# Side-chain swaps in a nanobody against an OmpA family protein

A tyrosine, the only aromatic residue in the binding site, sits on a strand of an OmpA family protein from an unclassified Boseongicola. A helix bearing leucine and valine lies nearby.

Target sequence: MGTARDLIVVLNPQNAPAPGSEVSVYLPVRFAFDSDRLSDAARRNLAVISEAMLAPEFGDVIFTVEGHTDASGSAAYNEGLSLRRARSAADYLVRLGVPRSRLAVRGLGETAPLPGADPLAAEQRRVEFVRRF

Starting nanobody: EVQLVESGGGVVQPGGSLRLSCAASGSSYIIDIMAWYRQAPGKQRELVALIRRDGRTSSADSVKGRFTISRVNAKDTVYLQMNSLRPEDTALYYCYMFIRFDNFSVKYWGQGTLVTVSS

The two are predicted to dock like this:
């Protein structure tokens, strides 16, 4: 109840932000090493995210599922891996009832690290859920 | 609710100065990280400088000694003082704010403000 409601609040501002701005959220969505399979914890977090996405406040809003890696390995490999991880998360959201037409996927590899954190840190291996205005 | 309002961009000659500002209107949250990024045409977006809640800063090597980031927590506002500007500093500059909640984190990006350095 609380987390999905909080996601709705941050993703659906009452006053429209400037065009071109964006807001993204992430909950830990973890994968096994070198894998695009979702853990049990990732599935629980995706269920919370799906509850937020299905809220009536969003109507037909399209969310982008963005995959990310840490800086280890080649950029080309990481772009592919991040895209596969984003697709795994998006496929699971569809299974939970989110229409596929409301989901876009991107794999950013290692190119958008969390600032202030070690580019090699485990927290860089994540999926984000983005609304662009 | 958080909305980022960026200002201060413009055209300036090499060696000149500009001050960027970005305010998080409507926020009642403590903002963990405030930062400025930039993106030149055809290049990836890069971190320019960040400032943490406790005031500690870091910046890209290419701007050290020339750019200073600061924040005023009571106004939820971040500034970037840009001195000794060079043509390679020409870019779209984006305000970034990061808020950590108990169960998730939120990132806000502004629309960007253009800085052009040319003679």
């Amino acid at each position: 109840m609380g987390t999905a409601r909080d996601l709705i609040v941050v993703l659906n501002p009452q006053n429209a932000p400037a065009p071109g701005s964006e807001v993204s959220v992430y909950l830990p969505v973890r994968f096994a090493f070198d894998s695009d399979r979702l853990s049990d914890a990732a599935r629980r977090n995706l269920a919370v995210i799906s509850e937020a996405m299905l809220a009536p406040e969003f109507g037909d809003v399209i969310f982008t599922v963005e995959g990310h890696t840490d800086a280890s390995g080649s950029a080309a490999y990481n772009e592919g891996l991040s895209l596969r991880r984003a697709r795994s998360a998006a496929d699971y959201l569809v299974r939970l009832g989110v229409p596929r037409s409301r989901l876009a996927v991107r794999g950013l590899g290692e190119t958008a690290p969390l600032p202030g954190a070690d580019p090699l840190a485990a927290e860089q291996r994540r999926v984000e859920f983005v609304r662009r205005f | 609710e958080v909305q980022l309002v960026e200002s201060g961009g413009g055209v300036v000659q090499p060696g000149g100065s500009l001050r960027l500002s970005c305010a998080a209107s409507g926020s009642s949250y403590i903002i963990d990280i405030m930062a400025w990024y930039r993106q030149a045409p055809g290049k990836q977006r890069e971190l320019v400088a960040l400032i943490r809640r406790d005031g500690r800063t870091s910046s890209a090597d290419s701007v050290k000694g020339r750019f200073t980031i600061s924040r005023v927590n009571a106004k939820d506002t971040v500034y970037l003082q840009m001195n000794s500007l060079r043509p390679e500093d020409t870019a779209l500059y984006y305000c970034y704010m990061f808020i950590r909640f108990d169960n998730f984190s939120v990132k806000y990006w502004g629309q960007g403000t253009l800085v052009t350095v040319s003679s």

Numbering is sequential along each chain, without an antibody scheme. All structures and binding outcomes here are computed, and none has been measured.

The nanobody's CDR3 and the framework just after it pair backbone to backbone with target Glu22, Ser24 and Tyr26. Binder Phe101, Phe104 and Val106 face the helix, while binder Tyr37, Leu50 and Tyr96 meet a target loop at Pro115. Each round makes swaps in the template, the best nanobody so far, and is compared with it.

## Round 1: L50Q/S105G/K107T/Y108H

With L50Q/S105G/K107T/Y108H, predicted affinity falls sharply. Binder Gly105 and Thr107 preserve the strand pairing, but threonine loses the lysine's salt bridge and packing with target Glu128, a possible cost. Binder His108 still meets target Val23, and Gln50 adds a hydrogen bond to the target's Gly116 backbone. The template stays.

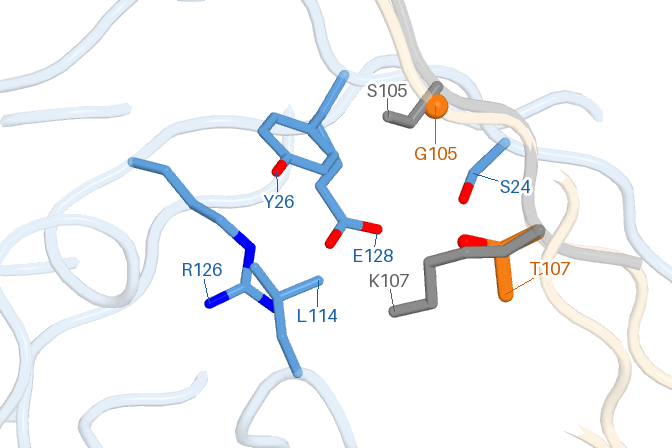
K107T and S105G near target Ser24, Tyr26 and Glu128, with old side chains gray, new ones orange and target residues blue. Dashes in these pictures mark polar contacts in a single prediction; the discussion ignores those that don't recur across predictions.

## Round 2: F98I/R100W/F104I/V106K

F98I/R100W/F104I/V106K makes predicted binding much weaker. The complex cannot be modelled reliably, so the new contacts are unknown. Binder Phe104 and Val106 had both rested against target Val10 and Val25. Shrinking one and charging the other plausibly disrupts this nonpolar patch, though neither swap is isolated.

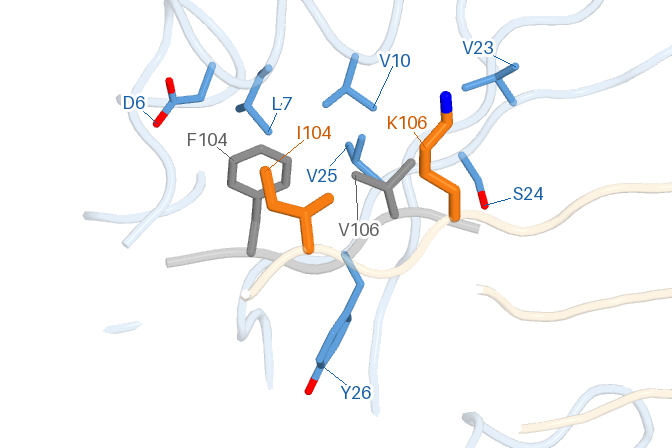
F104I and V106K near target Leu7, Val10 and Val25.

## Round 3: I33E/L50N/F101G/V106L

Predicted affinity decreases with I33E/L50N/F101G/V106L. Binder Gly101 gives up the ring that covered target Val10, and Asn50 leaves target Pro115, although Glu33 now lies against it. Binder Leu106 keeps the valine's partners and adds target Met1. The lost nonpolar contacts may outweigh these additions.

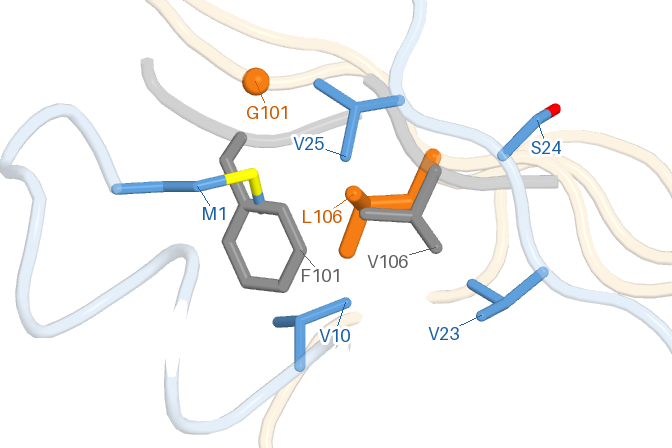
V106L and F101G near target Met1, Val10 and Val25.

## Round 4: N103E

N103E leaves predicted affinity essentially unchanged. Binder Glu103 still lies against target Thr3 but lacks the asparagine's hydrogen bond to it, suggesting that this bond contributes little. The starting design remains the template.

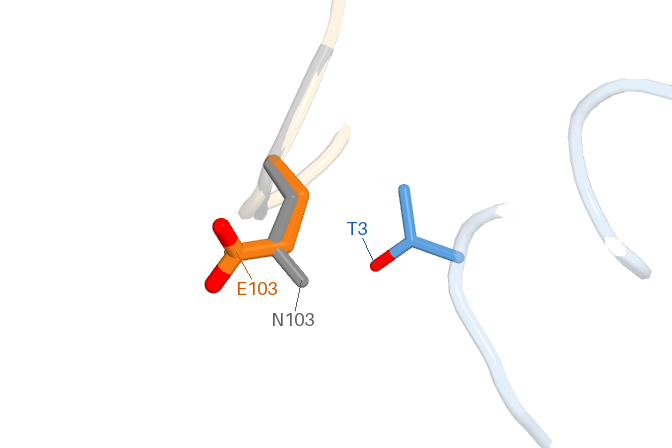
N103E beside target Thr3.

## Round 5: L50F/F104W/V106I/K107Y

After L50F/F104W/V106I/K107Y, predicted binding is far weaker. Binder Trp104 reaches target Met1 and Gly2 but leaves Asp6 and Val10. Binder Ile106 loses target Val25, and Phe101 loses target Val10. Binder Phe50 extends to target Gly116, while Tyr107 trades the salt bridge for packing along the target strand. Added bulk may crowd the interface, but no single swap can be blamed.

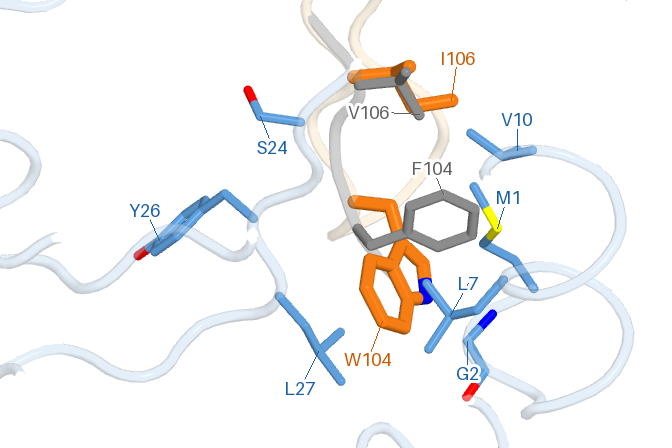
F104W and V106I near target Met1, Gly2, Leu7 and Val10.

## Round 6: Y108K

Y108K alone lowers predicted affinity. Binder Lys108 touches target Val23, as the tyrosine did, but a flexible, charged chain probably covers valine less well than a ring. Elsewhere, binder Glu1 loses a hydrogen bond to target Asn15, and binder Gln111 gains contact with target Ala18.

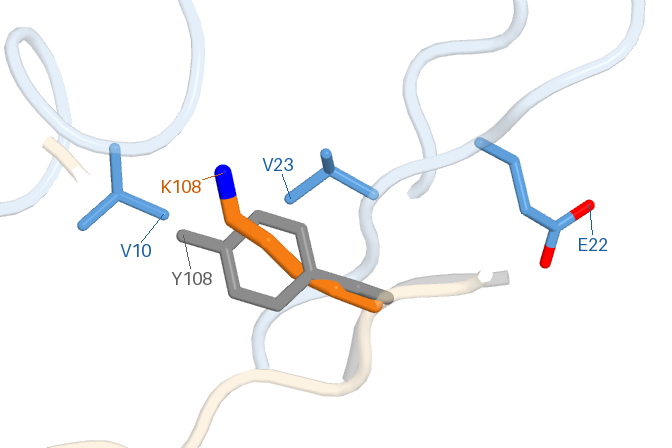
Y108K near target Glu22 and Val23.

## Round 7: I33G/F101L/N103Y/Y108H

I33G/F101L/N103Y/Y108H brings a large fall in predicted affinity. Binder Leu101 does not hold the phenylalanine's contact with target Val10, and Gly33 makes no lasting contact. Binder Tyr103 leaves target Thr3 and only grazes Leu27 and Pro28, while His108 stays on target Val23. Thinner coverage of the helix may contribute.

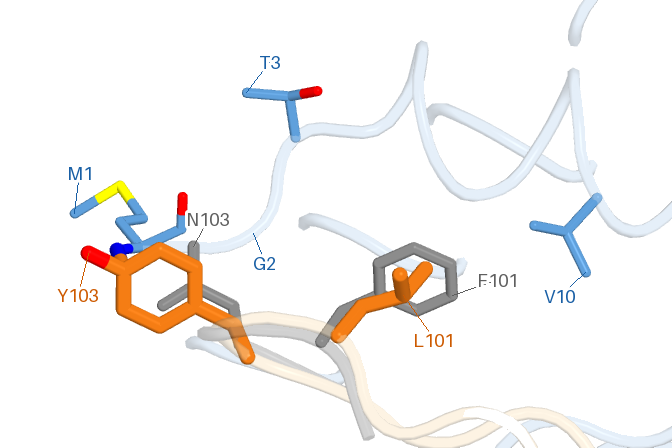
N103Y and F101L near target Thr3 and Val10.

## Round 8: I33F/R52K/R100Y/S105N

Predicted binding is weaker with I33F/R52K/R100Y/S105N. Binder Lys52 loses the arginine's hydrogen bond to the target's Gly116 backbone, which may help anchor that loop. The new rings add little: binder Phe33 only brushes target Pro115, and Tyr100 finds no stable partner. Binder Asn105 gains side-chain contact with target Tyr26, but the set is dropped.

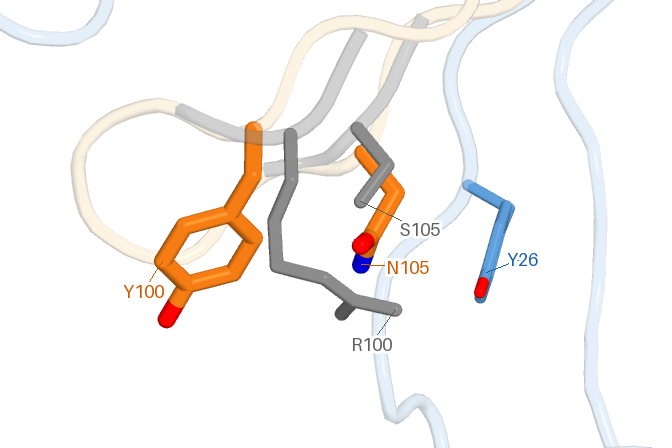
S105N and R100Y, with target Tyr26.

## Round 9: L50F/N103S/S105L/V106Y

With L50F/N103S/S105L/V106Y, predicted affinity decreases steeply. The nanobody shifts on the target, with binder Phe50 moving from target Pro115 to Gly116 and Ser103 bonding to target Asn45. Binder Leu105 lies against target Tyr26. Binder Tyr106 adds target Leu7, while Phe101 loses target Val10, so a ring may be too large for the valine's space.

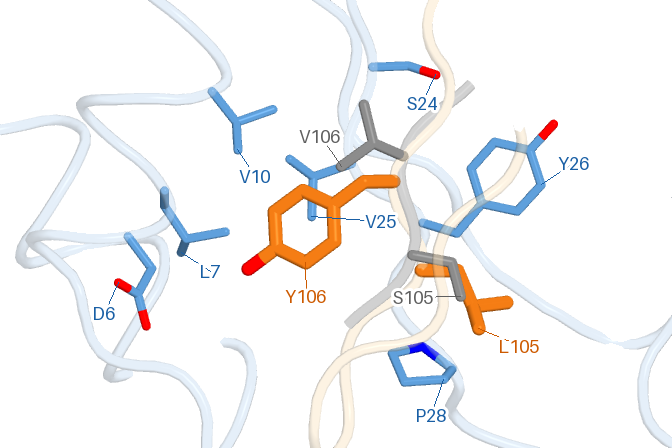
V106Y and S105L near target Leu7, Val10, Val25 and Tyr26.

## Round 10: Y96I/F98Y/F104I/V106L

Y96I/F98Y/F104I/V106L weakens predicted binding greatly. Where binder Phe104 lay against target Asp6, Leu7, Val10, Val25 and Leu27, isoleucine only skims the surface, suggesting that this spot needs a larger side chain. Binder Ile96 leaves target Pro115 as Tyr98 reaches it, and binder Leu106 keeps the valine's contacts.

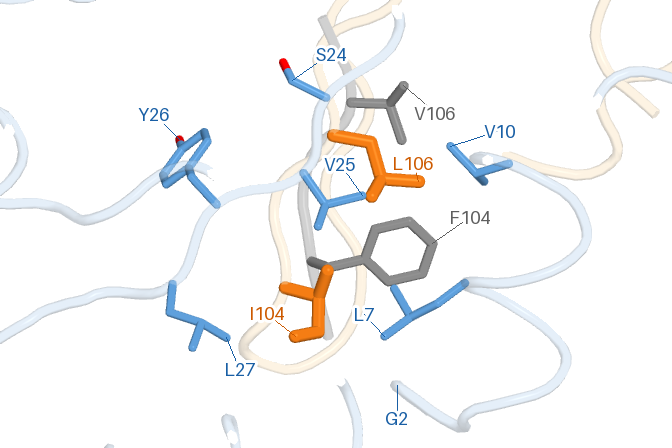
F104I and V106L near target Leu7, Val10, Val25 and Leu27.

## Round 11: F104W

With F104W alone, predicted affinity rises. Binder Trp104 retains target Asp6, Leu7, Val10 and Leu27, and trades Val25 for Gly2. Binder Asn103 switches its hydrogen bond from target Thr3 to the Gly2 backbone, and binder Phe101 loses target Val10. The broader indole probably fills the space between helix and strand better, which suggests that the loss in round 5 depended on the accompanying swaps. This design becomes the template.

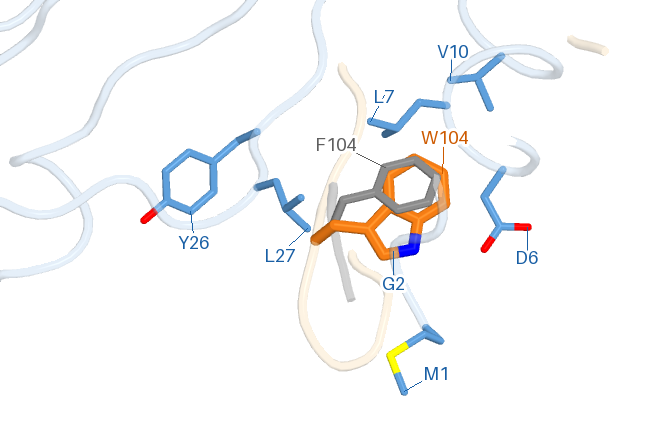
F104W among target Gly2, Asp6, Leu7, Val10 and Leu27.

## Round 12: L50Y/Y96L/N103I/K107N

Predicted affinity falls a long way with L50Y/Y96L/N103I/K107N. Binder Asn107 hydrogen-bonds to target Ser24 but no longer reaches Glu128. Binder Leu96 stays on target Pro115, whereas Tyr50 moves to Gly116. Binder Ile103 loses the bond to target Gly2, and Trp104 slips from target Asp6 and Val10 toward Val25. Any of these losses could contribute.

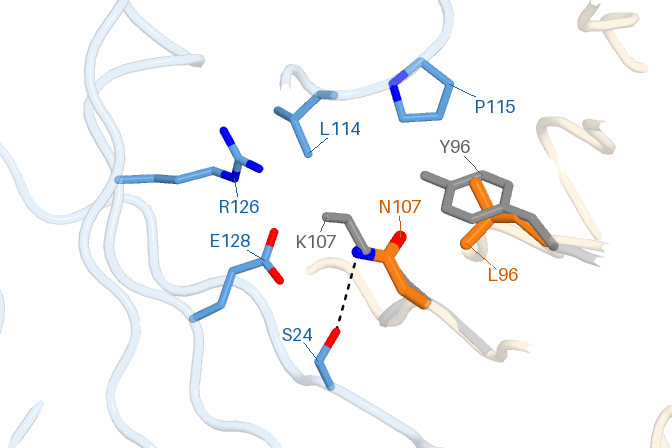
K107N and Y96L near target Ser24, Pro115 and Glu128.

## Round 13: N103E

On the Trp104 template, N103E decreases predicted affinity. Binder Glu103 loses the hydrogen bond to target Gly2 and only brushes the region around Pro28 and Asn45. Binder Trp104 leaves target Asp6 and Val10, and binder Val106 leaves target Val25. The swap was neutral in round 4, so its effect appears to depend on neighboring residues.

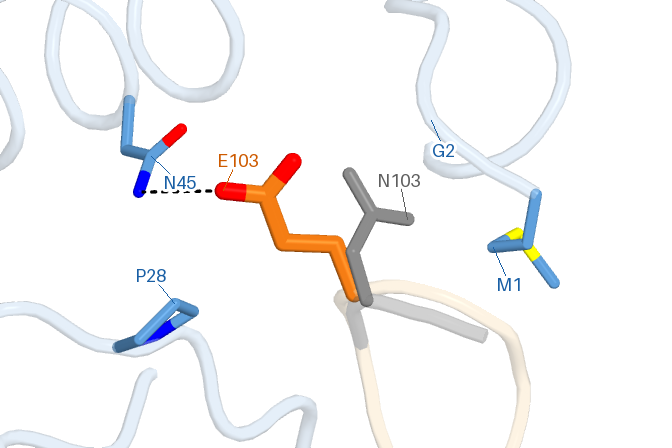
N103E with target Gly2, Pro28 and Asn45.

## Round 14: N103D/W104F/S105F/K107R

N103D/W104F/S105F/K107R gives weaker predicted binding. Binder Phe104 lacks the tryptophan's contacts with target Gly2 and Val10, and Asp103 loses the Gly2 bond. Binder Phe105 adds packing with target Tyr26 and Leu114. Binder Arg107 keeps the salt bridge to target Glu128, along with a positive charge near target Arg126. Giving up the tryptophan probably explains part of the decline.

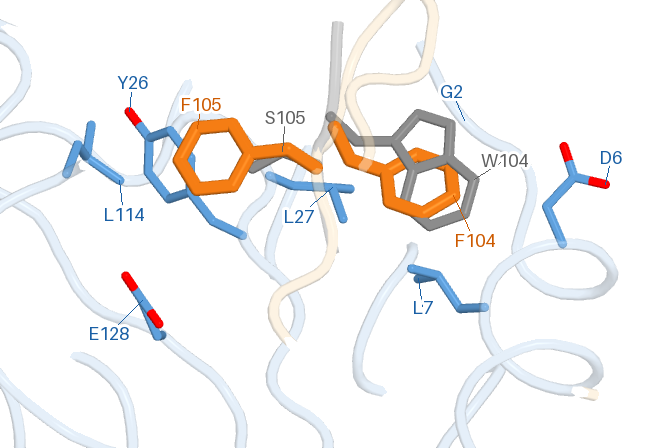
W104F and S105F near target Leu7, Tyr26, Leu27 and Leu114.

## Round 15: D102G/N103E/S105M/K107Q

With D102G/N103E/S105M/K107Q, predicted affinity increases. Binder Gln107 replaces the salt bridge with hydrogen bonds to target Ser24 and Glu128, removing the like charge beside target Arg126. Binder Met105 and Phe98 both lie against target Tyr26. Binder Phe101 covers target Asp6 and Val10 as Trp104 leaves them.

Binder Glu103 now rests against target Met1 and Gly2. Gly102 may help accommodate it by loosening the loop and removing an adjacent negative charge. All four swaps carry forward, and none can take the credit alone.

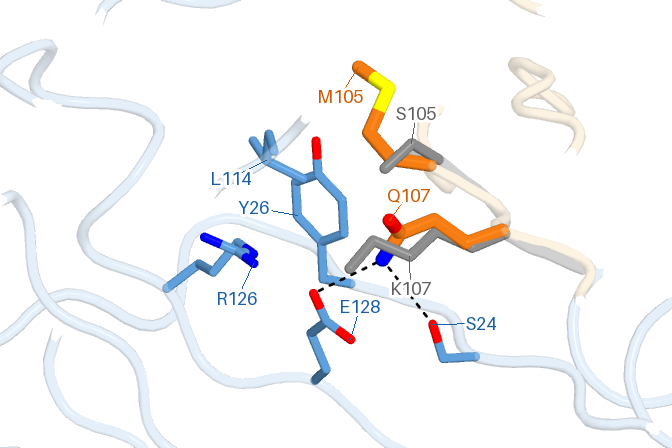
K107Q and S105M near target Ser24, Tyr26, Arg126 and Glu128.

## The final design

The best design carries D102G/N103E/F104W/S105M/K107Q, and its predicted binding is much stronger than that of the starting nanobody.

Final sequence: EVQLVESGGGVVQPGGSLRLSCAASGSSYIIDIMAWYRQAPGKQRELVALIRRDGRTSSADSVKGRFTISRVNAKDTVYLQMNSLRPEDTALYYCYMFIRFGEWMVQYWGQGTLVTVSS

In its confidently modelled interface, binder Trp104 contacts target Gly2, Leu7, Val25, Tyr26, Leu27, Val48 and Ile49, and hydrogen-bonds to the target's Thr3 backbone.

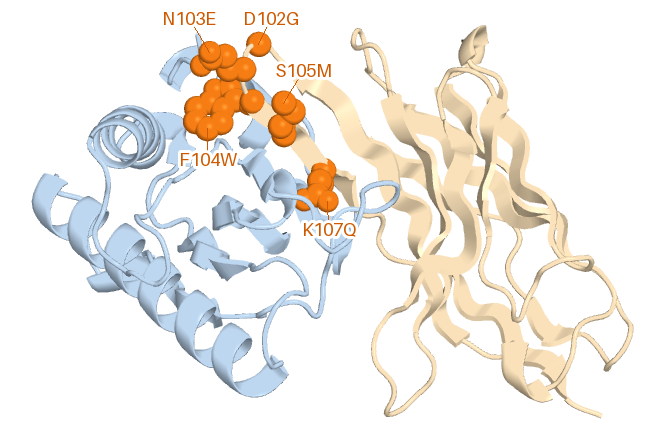
The whole final complex, with the target pale blue, the binder pale orange and side chains that differ from the start as orange spheres.

## What the target wants

The predictions favor a CDR3 that pairs with the target strand from Glu22 to Tyr26 and covers the nonpolar patch beside it. Tryptophan at binder position 104 has the most direct support, with Phe101 and a compact Val106 covering target Val10. Tyrosine at binder position 108 suits target Val23 better than lysine does.

With less certainty, they favor methionine at binder position 105 against target Tyr26, and a neutral glutamine at 107 that reaches target Glu128 without placing a like charge beside Arg126. Binder Glu103 is part of a predicted gain only alongside Gly102, Met105 and Gln107. Binder Leu50 and Tyr96 on target Pro115, and binder Arg52 on target Gly116, appear worth keeping.

The swaps to avoid, mostly judged in combination, are smaller side chains at binder positions 101 and 104, a charge or ring at 106, a ring at 50, and residues at 107 too short to reach target Glu128.